Researcher: The target is a four-helix bundle copper-binding protein from unclassified Candidatus Margulisiibacteriota, possibly one domain of it: MAKILELSDQIRECIGITKDCANTCTETQTYCLQLGGNHAELNHMRMLLDCTEMCNTCSDVMMRGSDYYQSICYTCAEICEWTAASCDQFEDMKMGMCADTCRQCANVCRQMSGKMGERSAA

The starting nanobody, numbered sequentially along its chain, is: QVQLQESGGGSVQAGGSLTLSCAASGYTYNTLMMGWFRQAPGKENEGVAAIRFIVDKLTYADSVKGRFTISRDNAKDTVYLRMNSLKPEDTAIYYCASQAYYRGYGVLKDYWGQGTQVTVSS

Co-folded model of the target and the binder:
């Protein structure tokens, strides 16, 4: 077997978590549109869409071993936190599950950014 | 892998009480949620109660607030649903569910029990 780029176990786990978050946000978009009303409100839908795109980008950047993955993961973590907060304005369990997935994604992406994160001073 | 086994279902008269148990085996790492869903004849699956571990919050459907209590026994990896003041409308198959990452792969999975019947007669 030829030697190729080998990703650490930590990076592989983060790749999986970010892909699952993107998938969850995509499913949640459909769920919110089916319900309508406040679930389908523009700002909430935009956050779900942006989270989907950023999580997919972050995963792909890590998978390629790109030198920029730390910066992308940093931004991804912030977007995931905002998306989780948007989901938590609702009380239904589906939105809570999306919020939890986004928060876990943010946690691992923050670790991959190579920095303590902007809120770690507390 | 997480495996879920429900118990405690049965028949009860309106106003009565039941406690459902869900034993989780393989529950160890990165569990985001454990909870209960129910499906009544001719209706879609409904989230009933959940423990959201990242935010350390309990959530309940509006229809069961004040009557149902979800709790966890960490020593036995068991989640309980204490159901009081039962109504005929609570008649359904109750499913234990867990959302957790499969260790070592970063893959988010939904785990479901086989379901337990709860029947509330007037």
């Amino acid at each position: 077997m030829a030697k190729i780029l080998e990703l650490s176990d930590q990076i592989r786990e983060c790749i999986g978590i970010t892909k699952d978050c993107a998938n969850t946000c995509t499913e949640t978009q459909t769920y919110c549109l089916q319900l309508g009303g406040n679930h389908a409100e523009l700002n909430h839908m935009r956050m779900l869409l942006d989270c989907t795109e950023m999580c997919n980008t972050c995963s792909d950047v890590m998978m390629r071993g790109s030198d920029y993955y730390q910066s992308i993961c940093y931004t991804c973590a912030e977007i995931c936190e905002w998306t989780a907060a948007s989901c938590d304005q609702f009380e239904d369990m589906k939105m809570g599950m999306c919020a939890d997935t986004c928060r876990q994604c943010a946690n691992v992406c923050r670790q991959m950014s190579g920095k303590m994160g902007e809120r770690s001073a507390a | 892998q997480v495996q879920l086994q429900e118990s405690g279902g049965g028949s009860v008269q309106a106003g009565g009480s039941l406690t459902l148990s869900c034993a989780a085996s393989g529950y160890t790492y990165n569990t985001l949620m454990m909870g209960w869903f129910r499906q009544a004849p001719g209706k879609e699956n409904e989230g009933v109660a959940a423990i959201r571990f990242i935010v350390d919050k309990l959530t309940y459907a509006d229809s069961v607030k004040g009557r149902f209590t979800i709790s966890r026994d960490n020593a036995k990896d068991t989640v309980y649903l204490r159901m009081n003041s039962l109504k005929p409308e609570d008649t359904a198959i109750y499913y234990c569910a867990s959302q957790a990452y499969y260790r070592g792969y970063g893959v988010l999975k939904d785990y479901w029990g086989q379901g337990t019947q709860v029947t509330v007669s007037s």

Modeller: Every structure and outcome here is a prediction, with no measured affinity behind it.

Researcher: What does I54T in the binder's CDR2 do?

Modeller: It is predicted to diminish binding sharply. Ile54 rests against the target's Arg103 and Gln104, and with threonine no reliable complex emerges. The smaller, polar side chain probably covers their aliphatic stems too poorly.

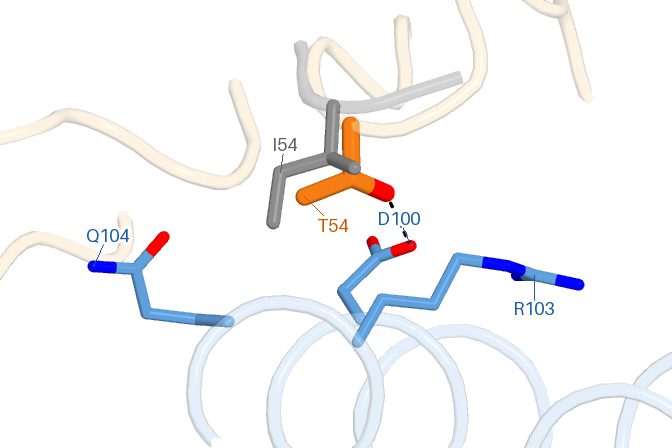
I54T beside the target's Asp100, Arg103 and Gln104, with the old side chain gray, the new one orange and target residues blue. The close-ups each come from a single predicted structure, whose polar contacts are dashed; the description keeps to bonds found in a majority of the models.

Researcher: And Y29P, in CDR1?

Modeller: That is predicted to be harmless but no help, so the starting design remains the running best. Tyr29 only grazes the target's Glu13, and proline makes no lasting contact, so little seems to be at stake.

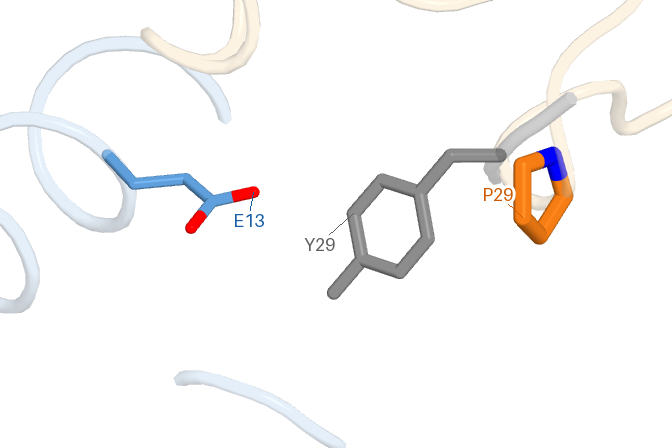
Y29P beside the target's Glu13.

Researcher: How about R52D/L108Q, in CDR2 and CDR3?

Modeller: The mutant ranks far worse and has no dependable docked position. Arg52 forms salt bridges with the target's Asp88 and Asp100, which aspartate would likely repel. Leu108 lies against the target's Asp20 and hydrogen-bonds to it through its backbone. Either substitution could be responsible.

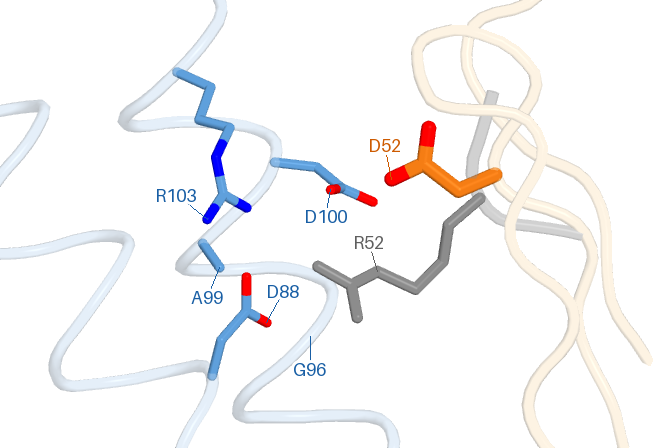
R52D, overlaid on the earlier pose, with the target's Asp88, Gly96, Ala99, Asp100 and Arg103.

Researcher: What about V107R in CDR3?

Modeller: It is predicted to boost binding and becomes the running best. Like valine, arginine only brushes the target's Asp20, so any charge attraction is conjecture. The gains lie elsewhere: the binder's Ile54 meets the target's Asp100, and its Tyr105 settles against the target's Glu13 and Gly16.

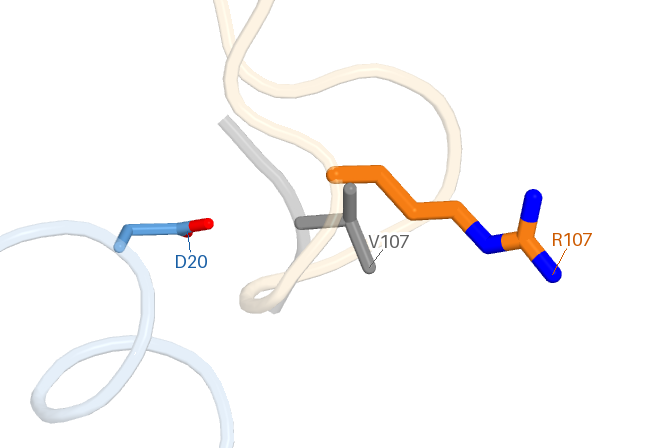
V107R beside the target's Asp20.

Researcher: Keeping Arg107, what does L32M in CDR1 do?

Modeller: It is expected to hurt, and Leu32 stays. Both side chains touch the target's Asp100 and Gln104, but the binder's Tyr105 loses contact with the target's Glu13 and Ile17, along with a hydrogen bond to Gln104. The cost seems to arise indirectly, in CDR3.

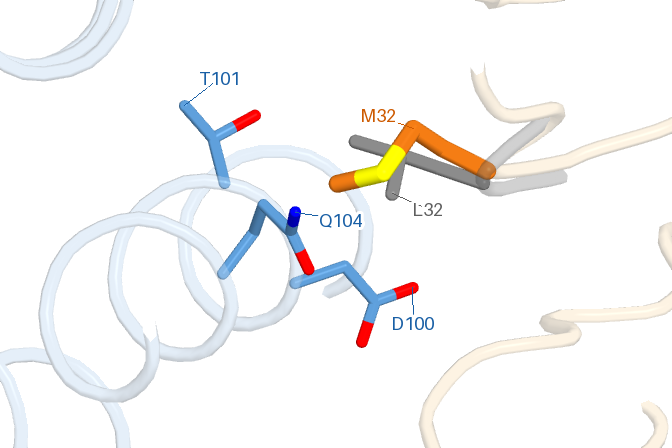
L32M beside the target's Asp100, Thr101 and Gln104.

Researcher: And M33W/G104Y, in CDR1 and CDR3?

Modeller: The pair is predicted to be advantageous and is carried forward. Trp33 takes over methionine's contact with the target's Met97, plausibly offering a broader hydrophobic face. Tyr104 skims the target's Asp9, Arg12 and Glu13, where glycine had no steady partner.

The binder's Phe37 also reaches Met97, and its Arg52 and Thr59 gain hydrogen bonds to the target backbone at Gly96 and Glu91, while its Tyr29, Ala50 and Gln99 lose contacts. Neither substitution can be credited alone.

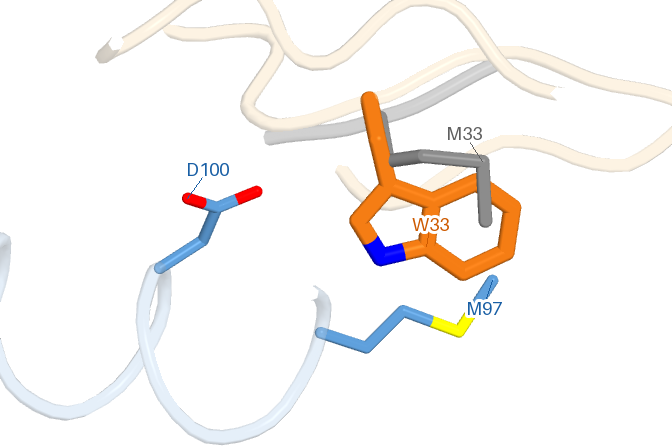
M33W beside the target's Met97 and Asp100.

Researcher: How does Y102P in CDR3 fare?

Modeller: It is predicted to be very damaging and is dropped. Neither residue holds onto the target, but the neighbouring Tyr101 loses its hydrogen bond and packing with the target's Glu13, which the binder's Tyr29 picks up. Proline's constrained backbone may reshape the loop.

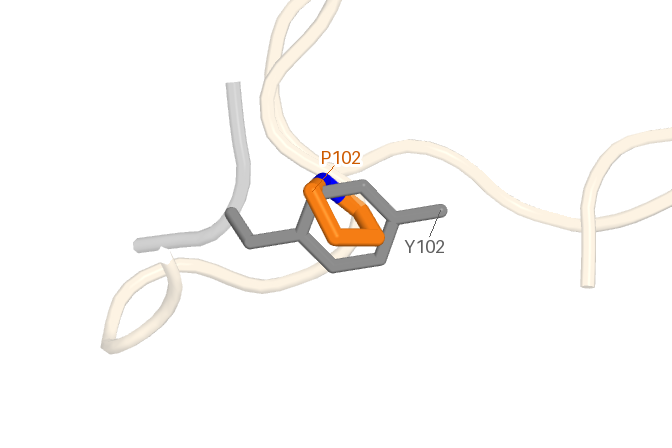
Y102P, with the old binder overlaid on the new pose and no target residue near enough to draw.

Researcher: What about R52K/G106T, in CDR2 and CDR3?

Modeller: That is expected to hurt badly, and no credible complex forms. Lysine keeps the charge but may not match arginine's ability to engage the target's Asp88, Asp100 and Gly96 together. Gly106 makes a backbone-to-backbone hydrogen bond with the target's Ile17, which threonine might obstruct. The two effects can't be separated.

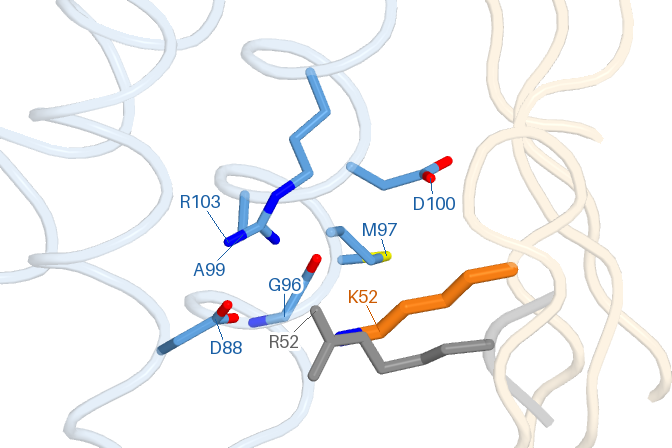
R52K with the target's Asp88, Gly96, Met97, Ala99, Asp100 and Arg103.

Researcher: And G106I by itself?

Modeller: It ranks far worse than the running best. The backbone bond disappears, and isoleucine only grazes the target's Gly16, Ile17 and Asp20. The binder's Tyr101 also loses its hydrogen bond to the target's Glu13. Glycine probably lets the loop approach the helix more closely than a side chain allows.

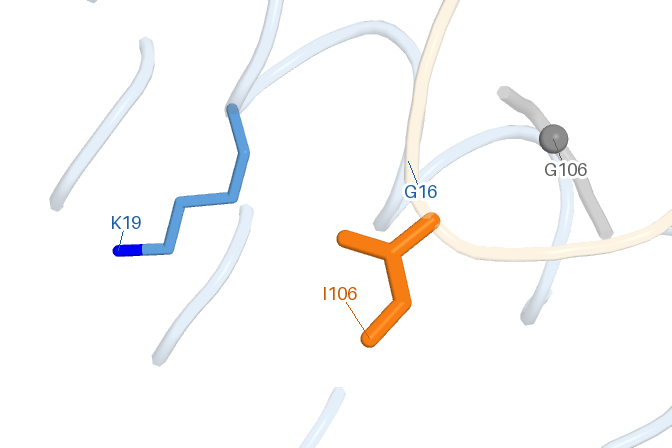
G106I near the target's Gly16 and Lys19, with the old binder overlaid on the new pose.

Researcher: What does L32F do?

Modeller: It is predicted to be harmful, so leucine is kept. Phenylalanine trades contact with the target's Asp100 for Gln104. The binder's Arg52 stops packing against Asp100, and its Ile54 and Val55 leave the target's Arg103, suggesting that the rigid ring displaces CDR2.

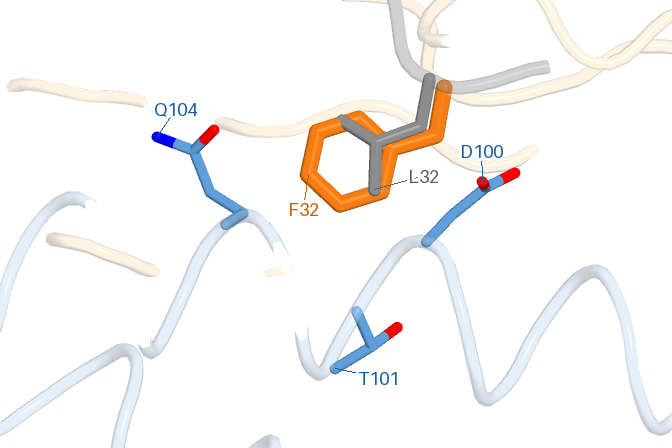
L32F beside the target's Asp100, Thr101 and Gln104.

Researcher: And L32M, now with Trp33 and Tyr104 present?

Modeller: Here it is predicted to be helpful, giving a new running best. Leucine touches only the target's Asp100 in this design, whereas flexible methionine spans Asp100 and Gln104. The binder's Tyr104 and Tyr105 also come to rest on the target's Arg12. Since the same substitution ranked worse earlier, its value appears to depend on the surrounding loops.

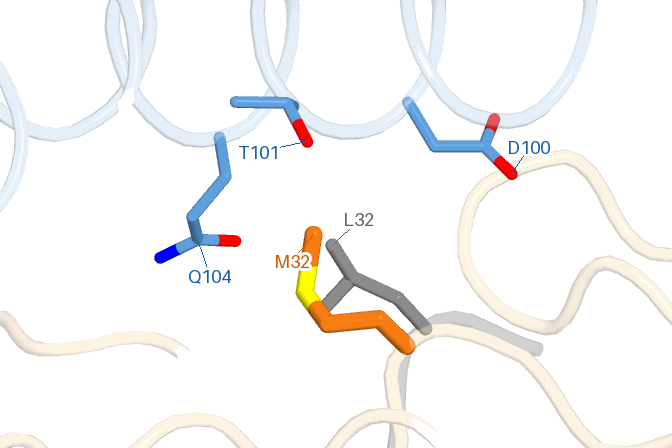
L32M with the target's Asp100, Thr101 and Gln104.

Researcher: How does Y102P fare on that background?

Modeller: Again it is predicted to diminish binding greatly. Position 102 still has no steady partner, and the binder's Tyr101 again gives up the target's Glu13 to Tyr29. Its Thr59 also loses the bond to the target's Glu91. The repetition supports an effect on loop shape.

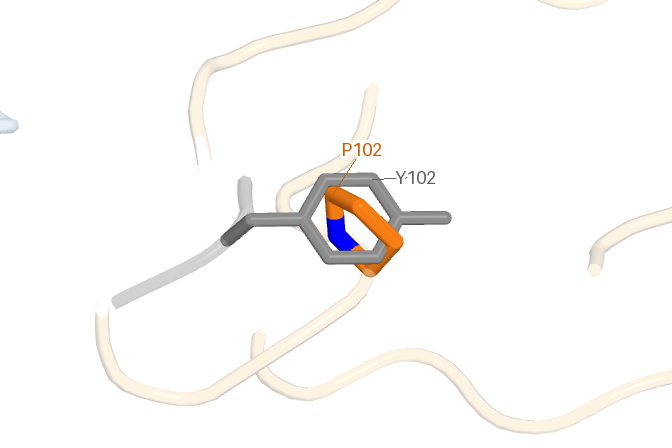
Y102P, with the old binder overlaid on the new pose and no target residue within drawing range.

Researcher: What about R52Q/G106Y?

Modeller: The mutant ranks far worse, with no trustworthy binding arrangement. Neutral glutamine cannot replace the salt bridges to the target's Asp88 and Asp100, and tyrosine adds bulk where glycine bonds to the target's Ile17. Given G106I, the change at 106 might suffice, so Arg52's own share remains uncertain.

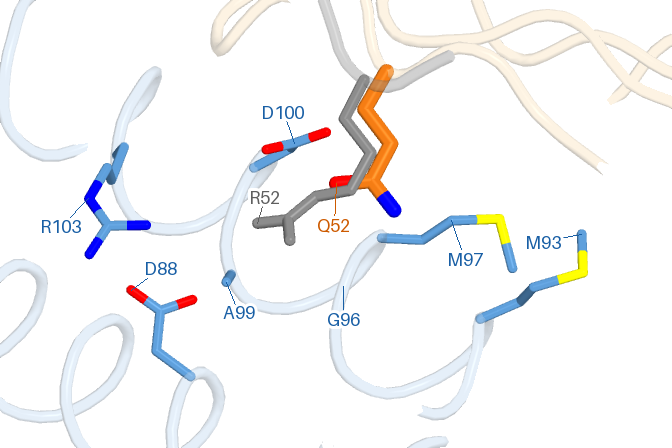
R52Q with the target's Asp88, Met93, Gly96, Met97, Ala99, Asp100 and Arg103.

Researcher: And I54M/Y102P?

Modeller: Together they are predicted to be very harmful. Met54 keeps isoleucine's contacts with the target's Asp100 and Arg103 and adds Gln104. However, the binder's Tyr101 and its own Arg103 both stop packing against the target's Glu13. This resembles the earlier proline mutants, making Pro102 the likelier cause.

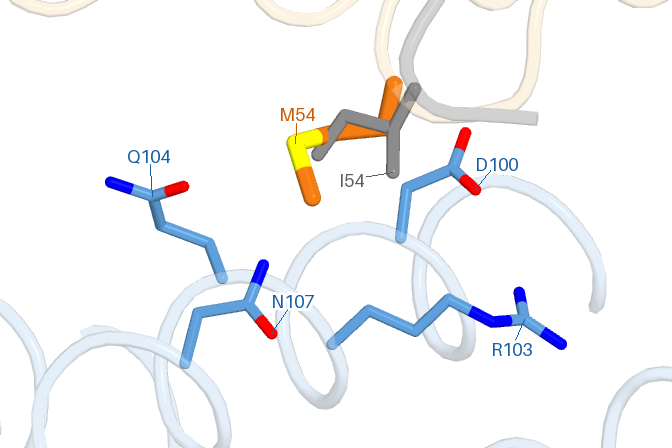
I54M beside the target's Asp100, Arg103, Gln104 and Asn107.

Researcher: What does Y101V in CDR3 do?

Modeller: It is expected to hurt severely. Tyr101 hydrogen-bonds to the target's Glu13 and lies against Glu13, Ile17 and Gln104, linking two helices. Valine merely brushes Gln104, presumably lacking the reach as well as the hydroxyl. The binder's Lys65 also loses its salt bridge to the target's Glu91.

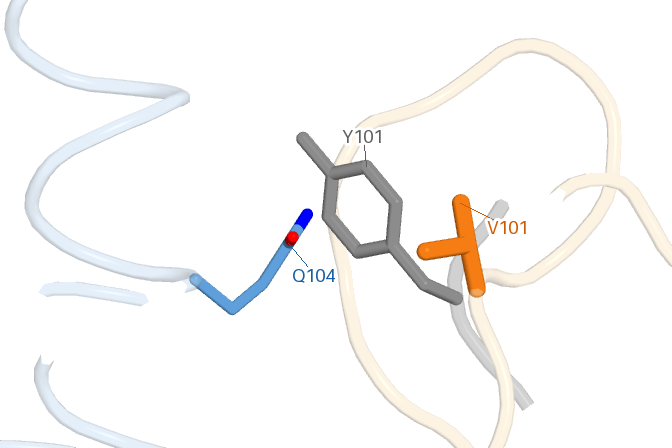
Y101V near the target's Gln104, with the old binder overlaid on the new pose.

Researcher: And Q99F, also in CDR3?

Modeller: It ranks far worse. Gln99 hardly reaches the target's Thr101, and phenylalanine finds no stable partner. The binder's Arg52 loses its bond to the target's Gly96, and its Ile54 leaves the target's Arg103. The ring may crowd neighbouring binder residues, though the contacts don't establish that.

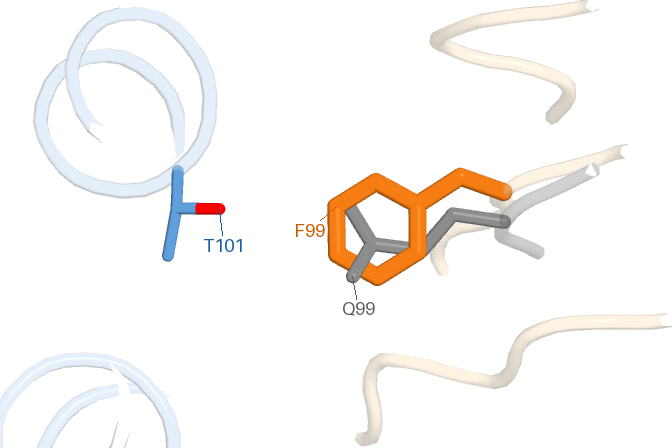
Q99F beside the target's Thr101.

Researcher: How about I54M/K109Y, in CDR2 and CDR3?

Modeller: The pair is predicted to be tolerated, without gain, so the running best stands. Met54 again adds the target's Gln104 to its contacts, while the binder's Tyr105 slips off the target's Arg12. Neither lysine nor tyrosine at 109 holds onto the target. Methionine seems an adequate substitute at 54, unless the two effects cancel.

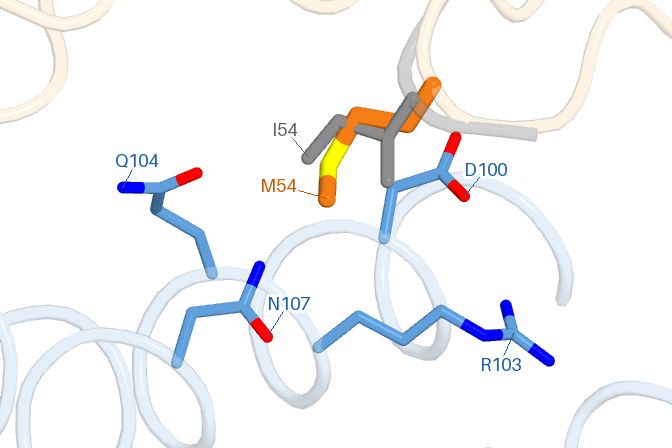
I54M with the target's Asp100, Arg103, Gln104 and Asn107.

Researcher: Which design is best overall?

Modeller: The one carrying L32M/M33W/G104Y/V107R, which ranks far better than the start and has a confidently predicted interface: QVQLQESGGGSVQAGGSLTLSCAASGYTYNTMWMGWFRQAPGKENEGVAAIRFIVDKLTYADSVKGRFTISRDNAKDTVYLRMNSLKPEDTAIYYCASQAYYRYYGRLKDYWGQGTQVTVSS

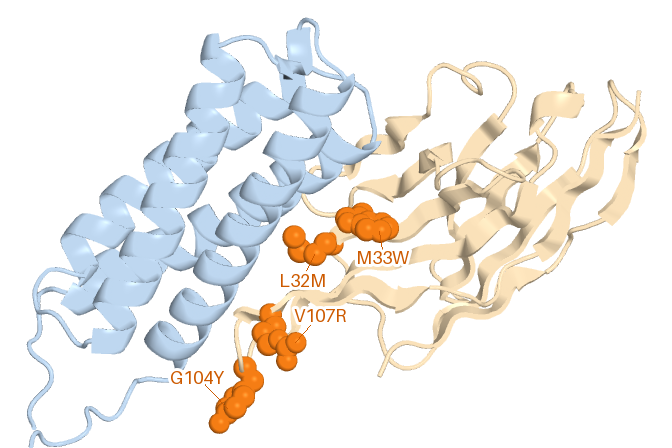
The final complex, with the target pale blue, the binder pale orange and side chains that differ from the start as orange spheres.

Researcher: What does this target want from a binder?

Modeller: The predictions favor arginine at binder position 52, facing the target's Asp88 and Asp100, although it was never changed alone. Beside it, they favor a sizeable hydrophobic residue at 54, isoleucine or probably methionine, against the target's Arg103. The binder's Trp33 and Phe37 cover the target's Met97, with Phe37 also on Met93. Methionine at 32 suits the target's Asp100 and Gln104, but was favored only with Trp33 and Tyr104 present.

In CDR3, they favor Tyr101 spanning the target's Glu13, Ile17 and Gln104, and Gly106 for the backbone bond to Ile17. The binder's Tyr104 and Tyr105 lie on the target's Arg12, while Arg107 and Leu108 sit by the target's Asp20. Binder positions 29 and 109 look more forgiving.

They argue against threonine at 54, phenylalanine at 32 or 99, valine at 101, proline at 102 and added bulk at 106. Even binder residues that scarcely meet the target can matter, apparently by holding their neighbours in place.